Designing a minibinder against a Nocardiopsis reductase

The target was a nitroreductase/quinone reductase family protein from Nocardiopsis.

Target sequence: MTDETDRRDQLRKRFWTSMNGVVGAVLRSRAHPVLSGLFMLLTYEGHKSGRTYTIPVAYYLREGGEVWALSEQGGWTRNMRGGHEATLLIRGREFRVSGTAVEEAKEVADMMSELLQERGPRALRGHGLRLPTDRQPTHDEIMHAAEGACMVRFRVLHETT

Starting binder: DRLARIINGMTDRELAIVKLVYLLMYIADDSFDEAFRKIKRVFPKVSDRTLRRAMRDAKKLIDENIGTFRELVRDFMYRRRFRQ

The two are predicted to dock like this:
């Protein structure tokens, strides 16, 4: 192991440790409008541990009371198969939701395409997908980006606050 | 690497300002002044002079290391692999 590998691990660890804290603290406060247009707080119970987890997640509001969240497959998205219930804090308001993970690449690509069409080529920026942001991506580029991705659909059941 | 040393030497507030500058100016496309007003709401007791300097330093650091910052934010926004 080299000193450079250790320093990169330390950079990643420090960045991660404080990122969830900073975003979460802002989202729970009166200052939430600073970030609540980009992030929501997702609270769910882990299927193995039974523990309650709260994480900030980027989101897209949809018609009909749906909220979409794009993520790499695995981790928290494993808990969203089959309509797993969760709580979302969106723009200072709390909602009980049912989450369903979409993992088929063609279907995820169609959902990505919809967002890019509605919001322009920068719609998915920040996820670090290797897509152009100065032009609309081609279908093949979107299909490639959708491999290994998950779009979780949250259907709003009711507001709790 | 030099970025890792710089990051590890920052206070928690300095690092938070770097993260907020990235999210607001590079993801949300806010201007510097729009981002300043928002970050001032997060840190209201930090003087305007101090906050503007911290934001300028953050922007310089990000611009000089933009590829690394894109990957760090990808880990946060997309991969979500750390304990859910």
């Amino acid at each position: 192991m080299t000193d450079e590998t250790d320093r990169r691990d330390q950079l990643r660890k420090r960045f991660w440790t404080s990122m969830n804290g900073v975003v979460g603290a802002v989202l729970r406060s009166r200052a939430h409008p600073v970030l609540s247009g980009l992030f929501m707080l997702l609270t769910y119970e882990g299927h193995k541990s039974g523990r309650t987890y709260t994480i900030p997640v980027a989101y897209y509001l949809r018609e009909g009371g749906e909220v979409w969240a794009l993520s790499e497959q695995g981790g928290w998205t494993r808990n969203m198969r089959g309509g797993h219930e969760a709580t979302l804090l969106i723009r200072g308001r709390e909602f009980r939701v049912s989450g369903t993970a979409v993992e088929e690449a063609k279907e995820v690509a169609d959902m990505m395409s919809e967002l890019l069409q509605e919001r322009g080529p920068r719609a998915l920026r920040g996820h670090g997908l290797r897509l152009p942001t100065d032009r609309q991506p081609t279908h093949d580029e979107i299909m490639h980006a959708a491999e290994g991705a998950c779009m979780v659909r949250f259907r709003v059941l009711h507001e709790t606050t | 690497d030099r970025l890792a040393r710089i990051i590890n030497g920052m206070t928690d507030r300095e690092l938070a300002i770097v993260k907020l500058v990235y999210l607001l100016m590079y993801i949300a496309d806010d201007s510097f002044d729009e981002a300043f007003r928002k970050i001032k709401r997060v840190f209201p007791k930090v003087s305007d002079r101090t906050l503007r300097r911290a934001m300028r330093d953050a922007k310089k650091l990000i611009d000089e290391n933009i590829g690394t910052f894109r990957e760090l934010v990808r880990d946060f926004m997309y991969r979500r692999r750390f304990r859910q």

Every structure and outcome here was computed, not measured.

Our first trial was A28N+R81P+Q84E. Binder A28 touched target L38, R81 formed a salt bridge with target E72, and Q84 lay against target G75. Against the starting sequence, these replacements were predicted to make a better binder, which became the parent sequence. N28 still touched target L38 and P81 had no lasting partner, while E84 hydrogen-bonded to the backbone of target H47, K48 and S49. Such a loop can suit a carboxylate, though no single replacement could be credited.

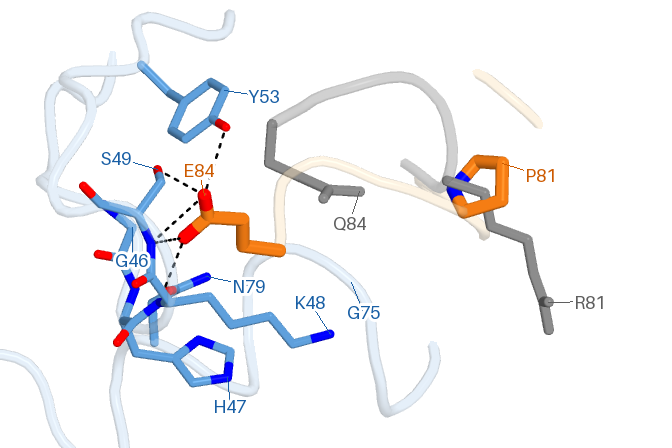
Q84E and R81P, with target H47, K48, S49 and Y53; old side chains are gray, new ones orange and target residues blue. Each close-up shows one of several predicted models, with close polar atoms joined by dashes; the description keeps to bonds found in a majority of the models.

Next came L20Y+E84Q. Binder L20 rested on target V22 and L35, and E84 held the target's H47–S49 loop. Here the pair sharply lowered predicted binding. Y20 reached only target L35, and Q84 let go of the loop. Tyrosine may have been too bulky for that hydrophobic patch.

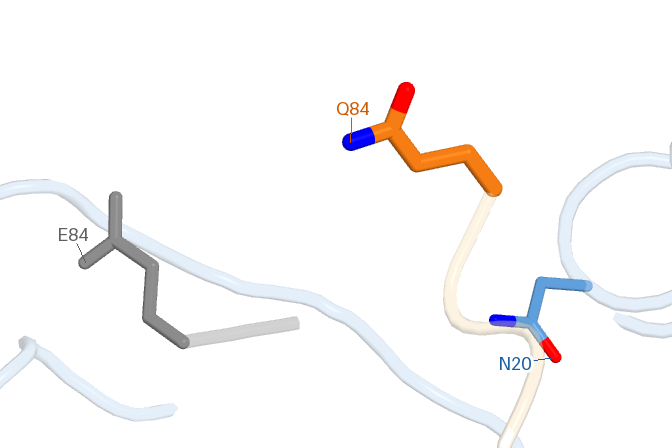
E84Q, with target N20.

Trial 3 was K38I+E84Y. Binder K38 touched target V34, and E84 held the same loop. The predicted effect was much weaker binding. The binder could not be placed with confidence, so contacts offered no explanation.

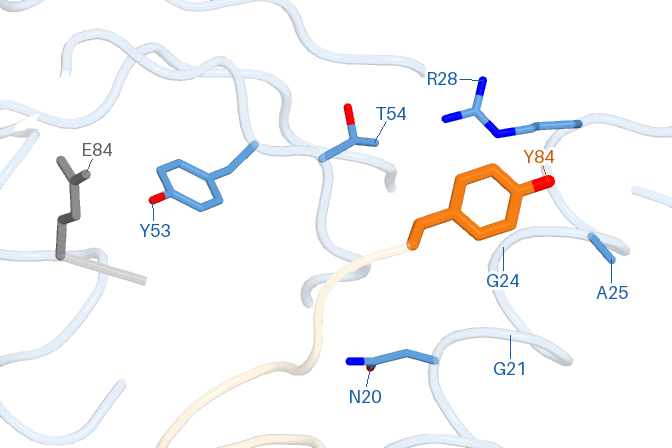
E84Y overlaid on the parent pose, with target N20, R28 and Y53.

In A16Y+L23M+V42I, the old binder residues touched target V22, then M19, L35 and F39, and then V26 and V34, respectively. Against the parent sequence, the prediction was a poorer binder. Y16 and M23 kept their partners, but I42 lost target V26, and binder L20 lost target V22. Larger side chains perhaps disturbed a close fit.

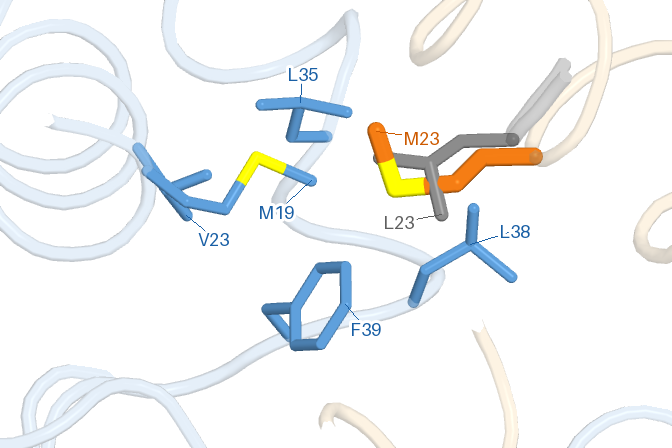
L23M, with target M19, L35 and F39.

Now consider L24G, at a binder leucine that leaned on target V34. Here the replacement lowered computed binding. Glycine made no stable contact. It probably cost both hydrophobic burial and helix stability.

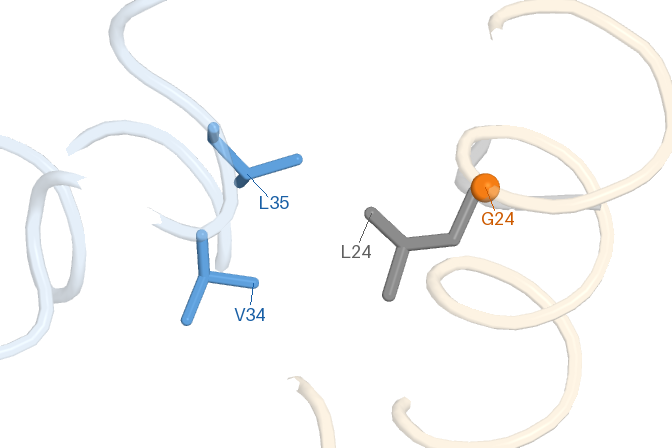
L24G, with target V34 and L35.

Trial 6, E84S, changed only the binder glutamate holding the target's H47–S49 loop. Predicted binding became neither clearly stronger nor weaker, and the parent sequence stayed. S84 merely grazed target W16, while binder F82 gained target K13. Apparently the loop bonds were dispensable or compensated, so their loss alone could not explain the earlier drops.

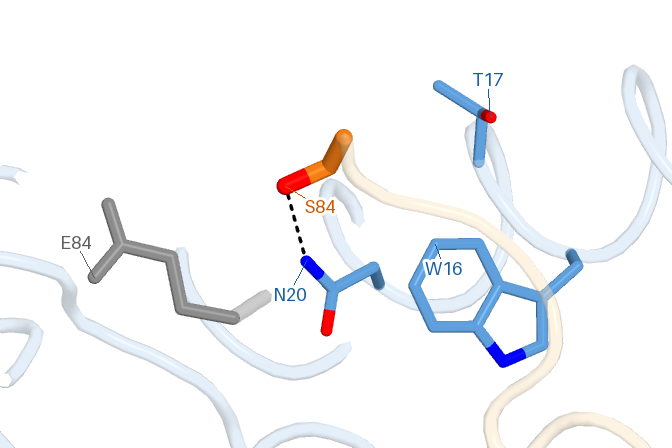
E84S, with target W16, T17 and N20.

Then came D75P+R80K. Binder D75 formed a salt bridge with target R12, while R80 bonded to the backbone of target P56 and touched target W76. The pair was predicted to leave a far poorer binder. P75 touched R12 without the bridge, and K80 only brushed target G75. Proline may also have distorted its helix.

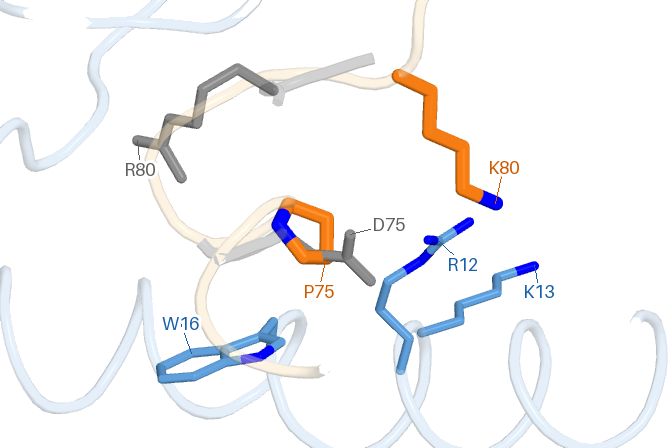
R80K and D75P, with target R12, K13 and W16.

Trial 8 was A4I+F76Y. Binder A4 touched target L11, and F76 sat among target M19, N20, V23, F39 and P56. Here the replacements lowered modelled binding. I4 added target R7. Y76 met target W16 and hydrogen-bonded to N20, but lost V23 and P56. The hydroxyl may have shifted the ring within a largely hydrophobic pocket.

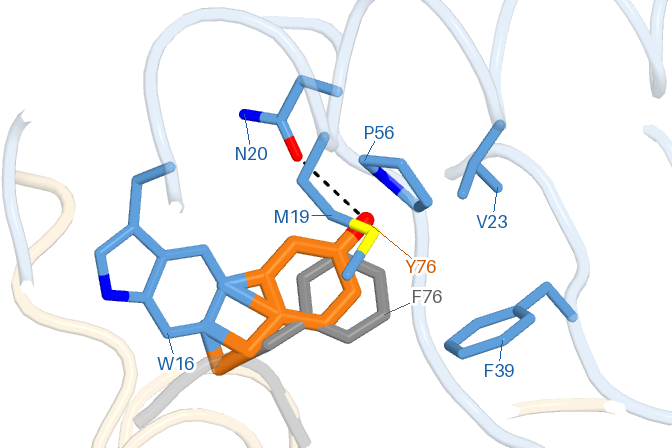
F76Y, with target W16, N20, V23 and P56.

We move to R79D+R80Q+E84Q. Binder R79 lay near the similarly charged target R12, R80 engaged target P56 and W76, and E84 held the target loop. The computed effect was much weaker binding. D79 met target I55 and W76, Q80 skimmed target W16 and E72, and Q84 disengaged. Any relief of repulsion seemed outweighed by a loosened tail.

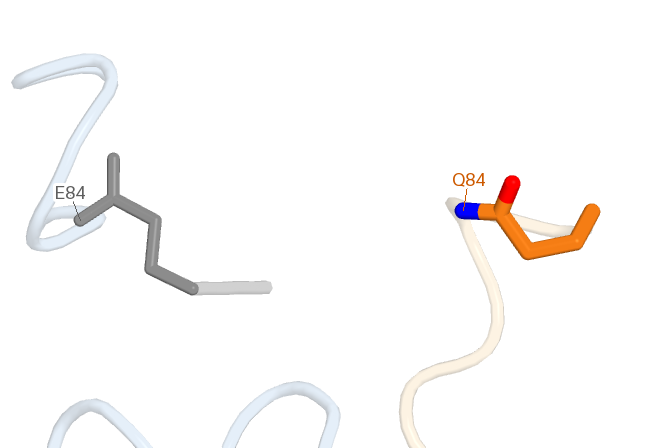
E84Q, with no target residue near enough to draw.

Trial 10 was R80Q+R83I. Binder R80 engaged target P56 and W76, while R83 touched target Y53 and bonded through its backbone to target Y44. The pair was predicted to make a far better binder, and this became the parent sequence. Q80 kept its partners and added a hydrogen bond to target W16. I83 nestled among target W16, Y53, I55 and W76, and binder F82 gained target R12 and K13. That aromatic-rich patch plausibly preferred a hydrophobic side chain to arginine, although neither replacement was tested alone.

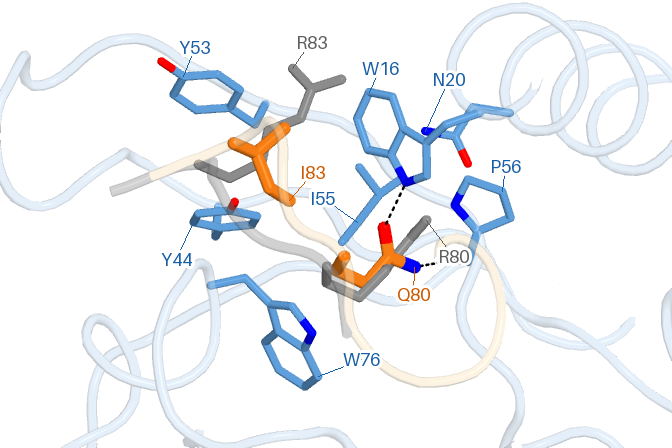
R80Q and R83I, with target W16, Y53, I55, P56 and W76.

R2E reversed the charge of a binder residue with no lasting target contact. Here predicted binding held about steady, and the replacement was not kept. E2 found no partner either, which probably explains the indifference.

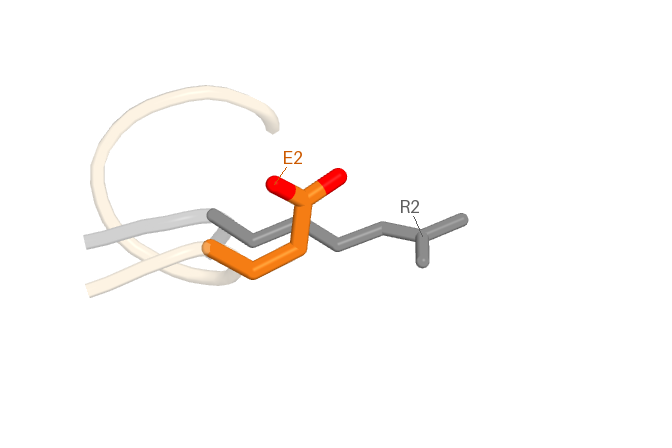
R2E, with no target residue near enough to draw.

Trial 12 was R74Y+Q80S+E84Y. Binder R74 hydrogen-bonded to the backbone of target G128, Q80 to target W16 and P56, and E84 to the target's H47–S49 loop. Binding was expected to get much weaker. Y74 still touched target G128, S80 touched target W16, and Y84 moved to target G75 and R78. All those hydrogen bonds vanished, a plausible combined cause.

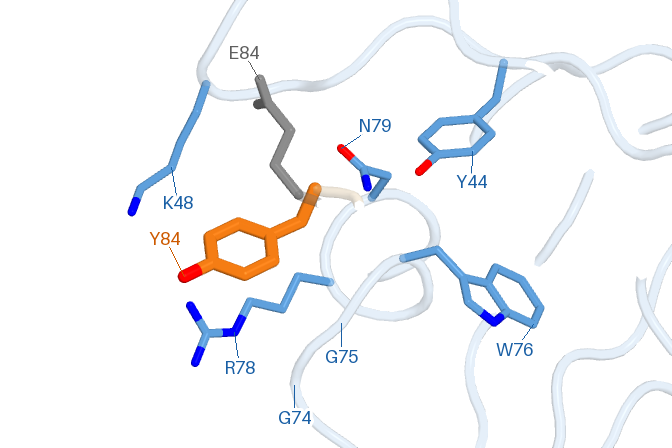
E84Y, with target K48, G75 and R78.

Next was N28D+I83W. Binder N28 touched target L38, and I83 filled the patch around target I55. Against the parent sequence, the prediction was a far poorer binder. D28 only grazed target R125. W83 kept target W16 and I55 and made a backbone bond to target W76, but binder Q80 lost its bond to W16. Tryptophan may have crowded the site, though the aspartate could share the blame.

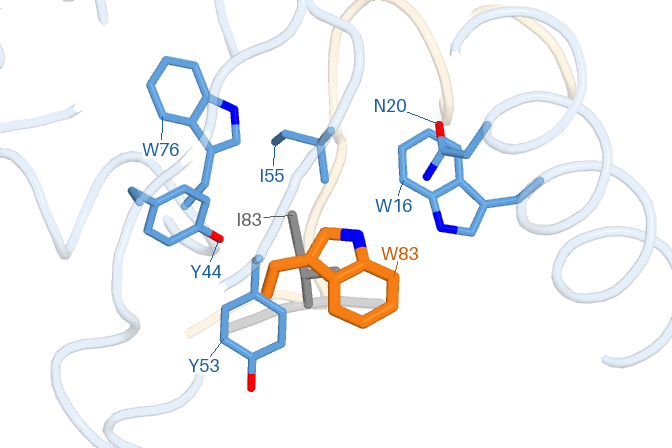
I83W, with target W16, Y53, I55 and W76.

Trial 14 was E71M+R74H+F76S. Binder E71 had no regular partner, R74 bonded to target G128, and F76 occupied the pocket by target V23 and F39. Here the replacements greatly lowered computed binding. M71 brushed target R12, H74 bonded to the backbone of target H127 and G128, and S76 reached only target W16 and M19. Emptying the pocket seemed the likeliest cost.

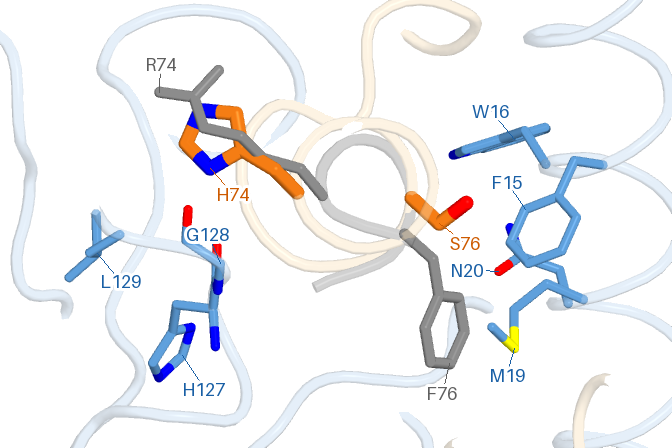
F76S and R74H, with target W16, M19, H127 and G128.

Then came N28D+D75K+Q80N. Binder N28 touched target L38, D75 paired with target R12, and Q80 bonded to target W16 and P56. The expected effect was far weaker binding. D28 kept its contact, but K75 put a positive charge beside R12, and N80 scarcely reached target N20. Repulsion and a shortened amide could both have contributed.

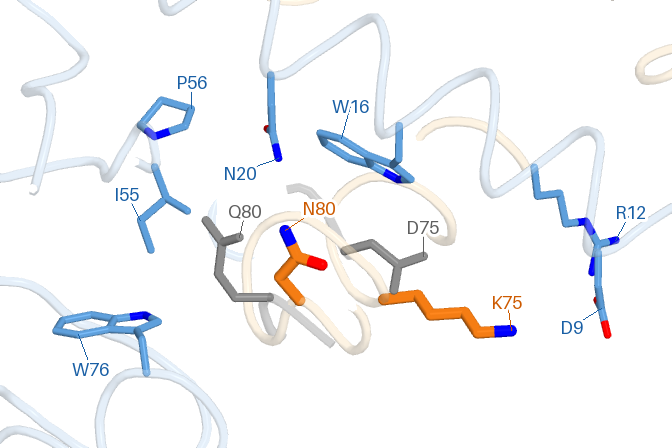
Q80N and D75K, with target R12, W16, N20 and P56.

Trial 16 was K19Q. The binder lysine lay against target F15, S18 and M19, hydrogen-bonding to S18. The replacement was predicted to give a better binder, and it joined the parent sequence. Q19 kept those contacts and added bonds to the backbone of target F15 and M19, while binder L15 gained target F15 and S18. A neutral amide, able to donate and accept hydrogen bonds, apparently suited this target helix.

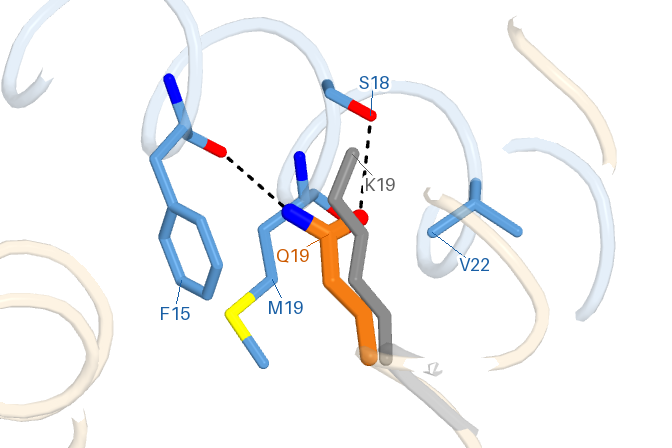
K19Q, with target F15, S18 and M19.

I83L changed the binder isoleucine lying among target W16, Y53, I55 and W76. Here modelled binding stayed about level, and isoleucine was retained. L83 kept all but Y53, suggesting that moderate size and hydrophobicity mattered more than branching.

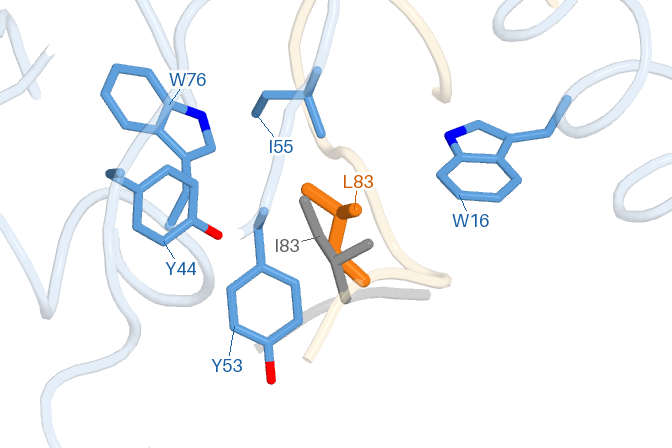
I83L, with target W16, Y53, I55 and W76.

Trial 18 was I7N+Q19I+L24Y. Binder I7 touched target L11 and R14, Q19 bonded to target F15, S18 and M19, and L24 touched target V34. The predicted effect was much weaker binding. N7 and Y24 bonded to the backbone of target L11 and V34, respectively, while I19 touched target S18, M19 and V22 without hydrogen bonds. Binder L23 and V42 also lost contacts, so disturbed packing may have compounded the loss of the amide.

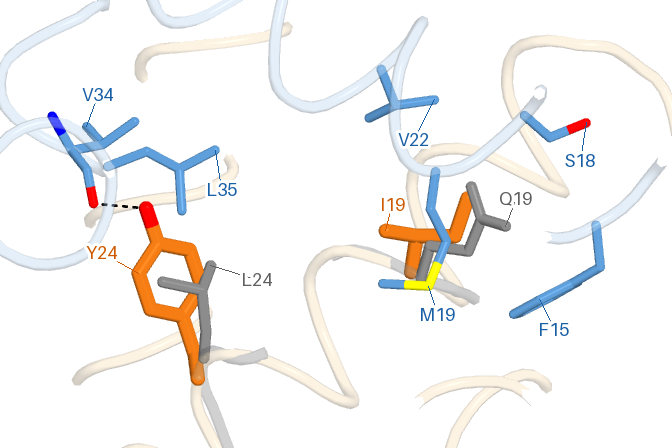
Q19I and L24Y, with target S18, M19, V34 and L35.

The best design was therefore that of trial 16, carrying K19Q+A28N+R80Q+R81P+R83I+Q84E. It was predicted to bind far better than the start, with a confidently modelled interface.

Final binder: DRLARIINGMTDRELAIVQLVYLLMYINDDSFDEAFRKIKRVFPKVSDRTLRRAMRDAKKLIDENIGTFRELVRDFMYRQPFIE

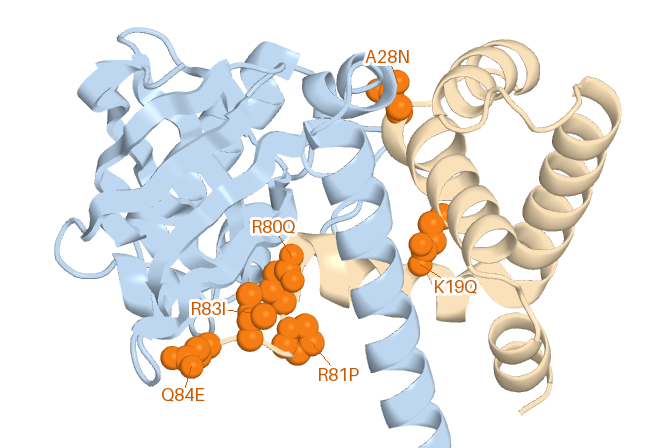
The final complex, with the target pale blue, the binder pale orange and side chains that differ from the start as orange spheres.

So what did this target want? The predictions favored a close-fitting hydrophobic face, with binder L20, L23 and L24 against target V22, V34 and L35, and phenylalanine in the pocket at binder position 76. Binder M77 and Y78 also lay in the interface but were never varied. Around that core, the predictions favored glutamine at 19, aspartate at 75 opposite target R12, and glutamine at 80 together with isoleucine or leucine at 83. Position 84 accepted glutamate or serine.

The predictions disfavored glycine at 24. With less certainty, because these replacements came in combinations, they also argued against extra bulk on the hydrophobic face, proline or lysine at 75, tyrosine or serine at 76, serine or asparagine at 80 and tryptophan at 83.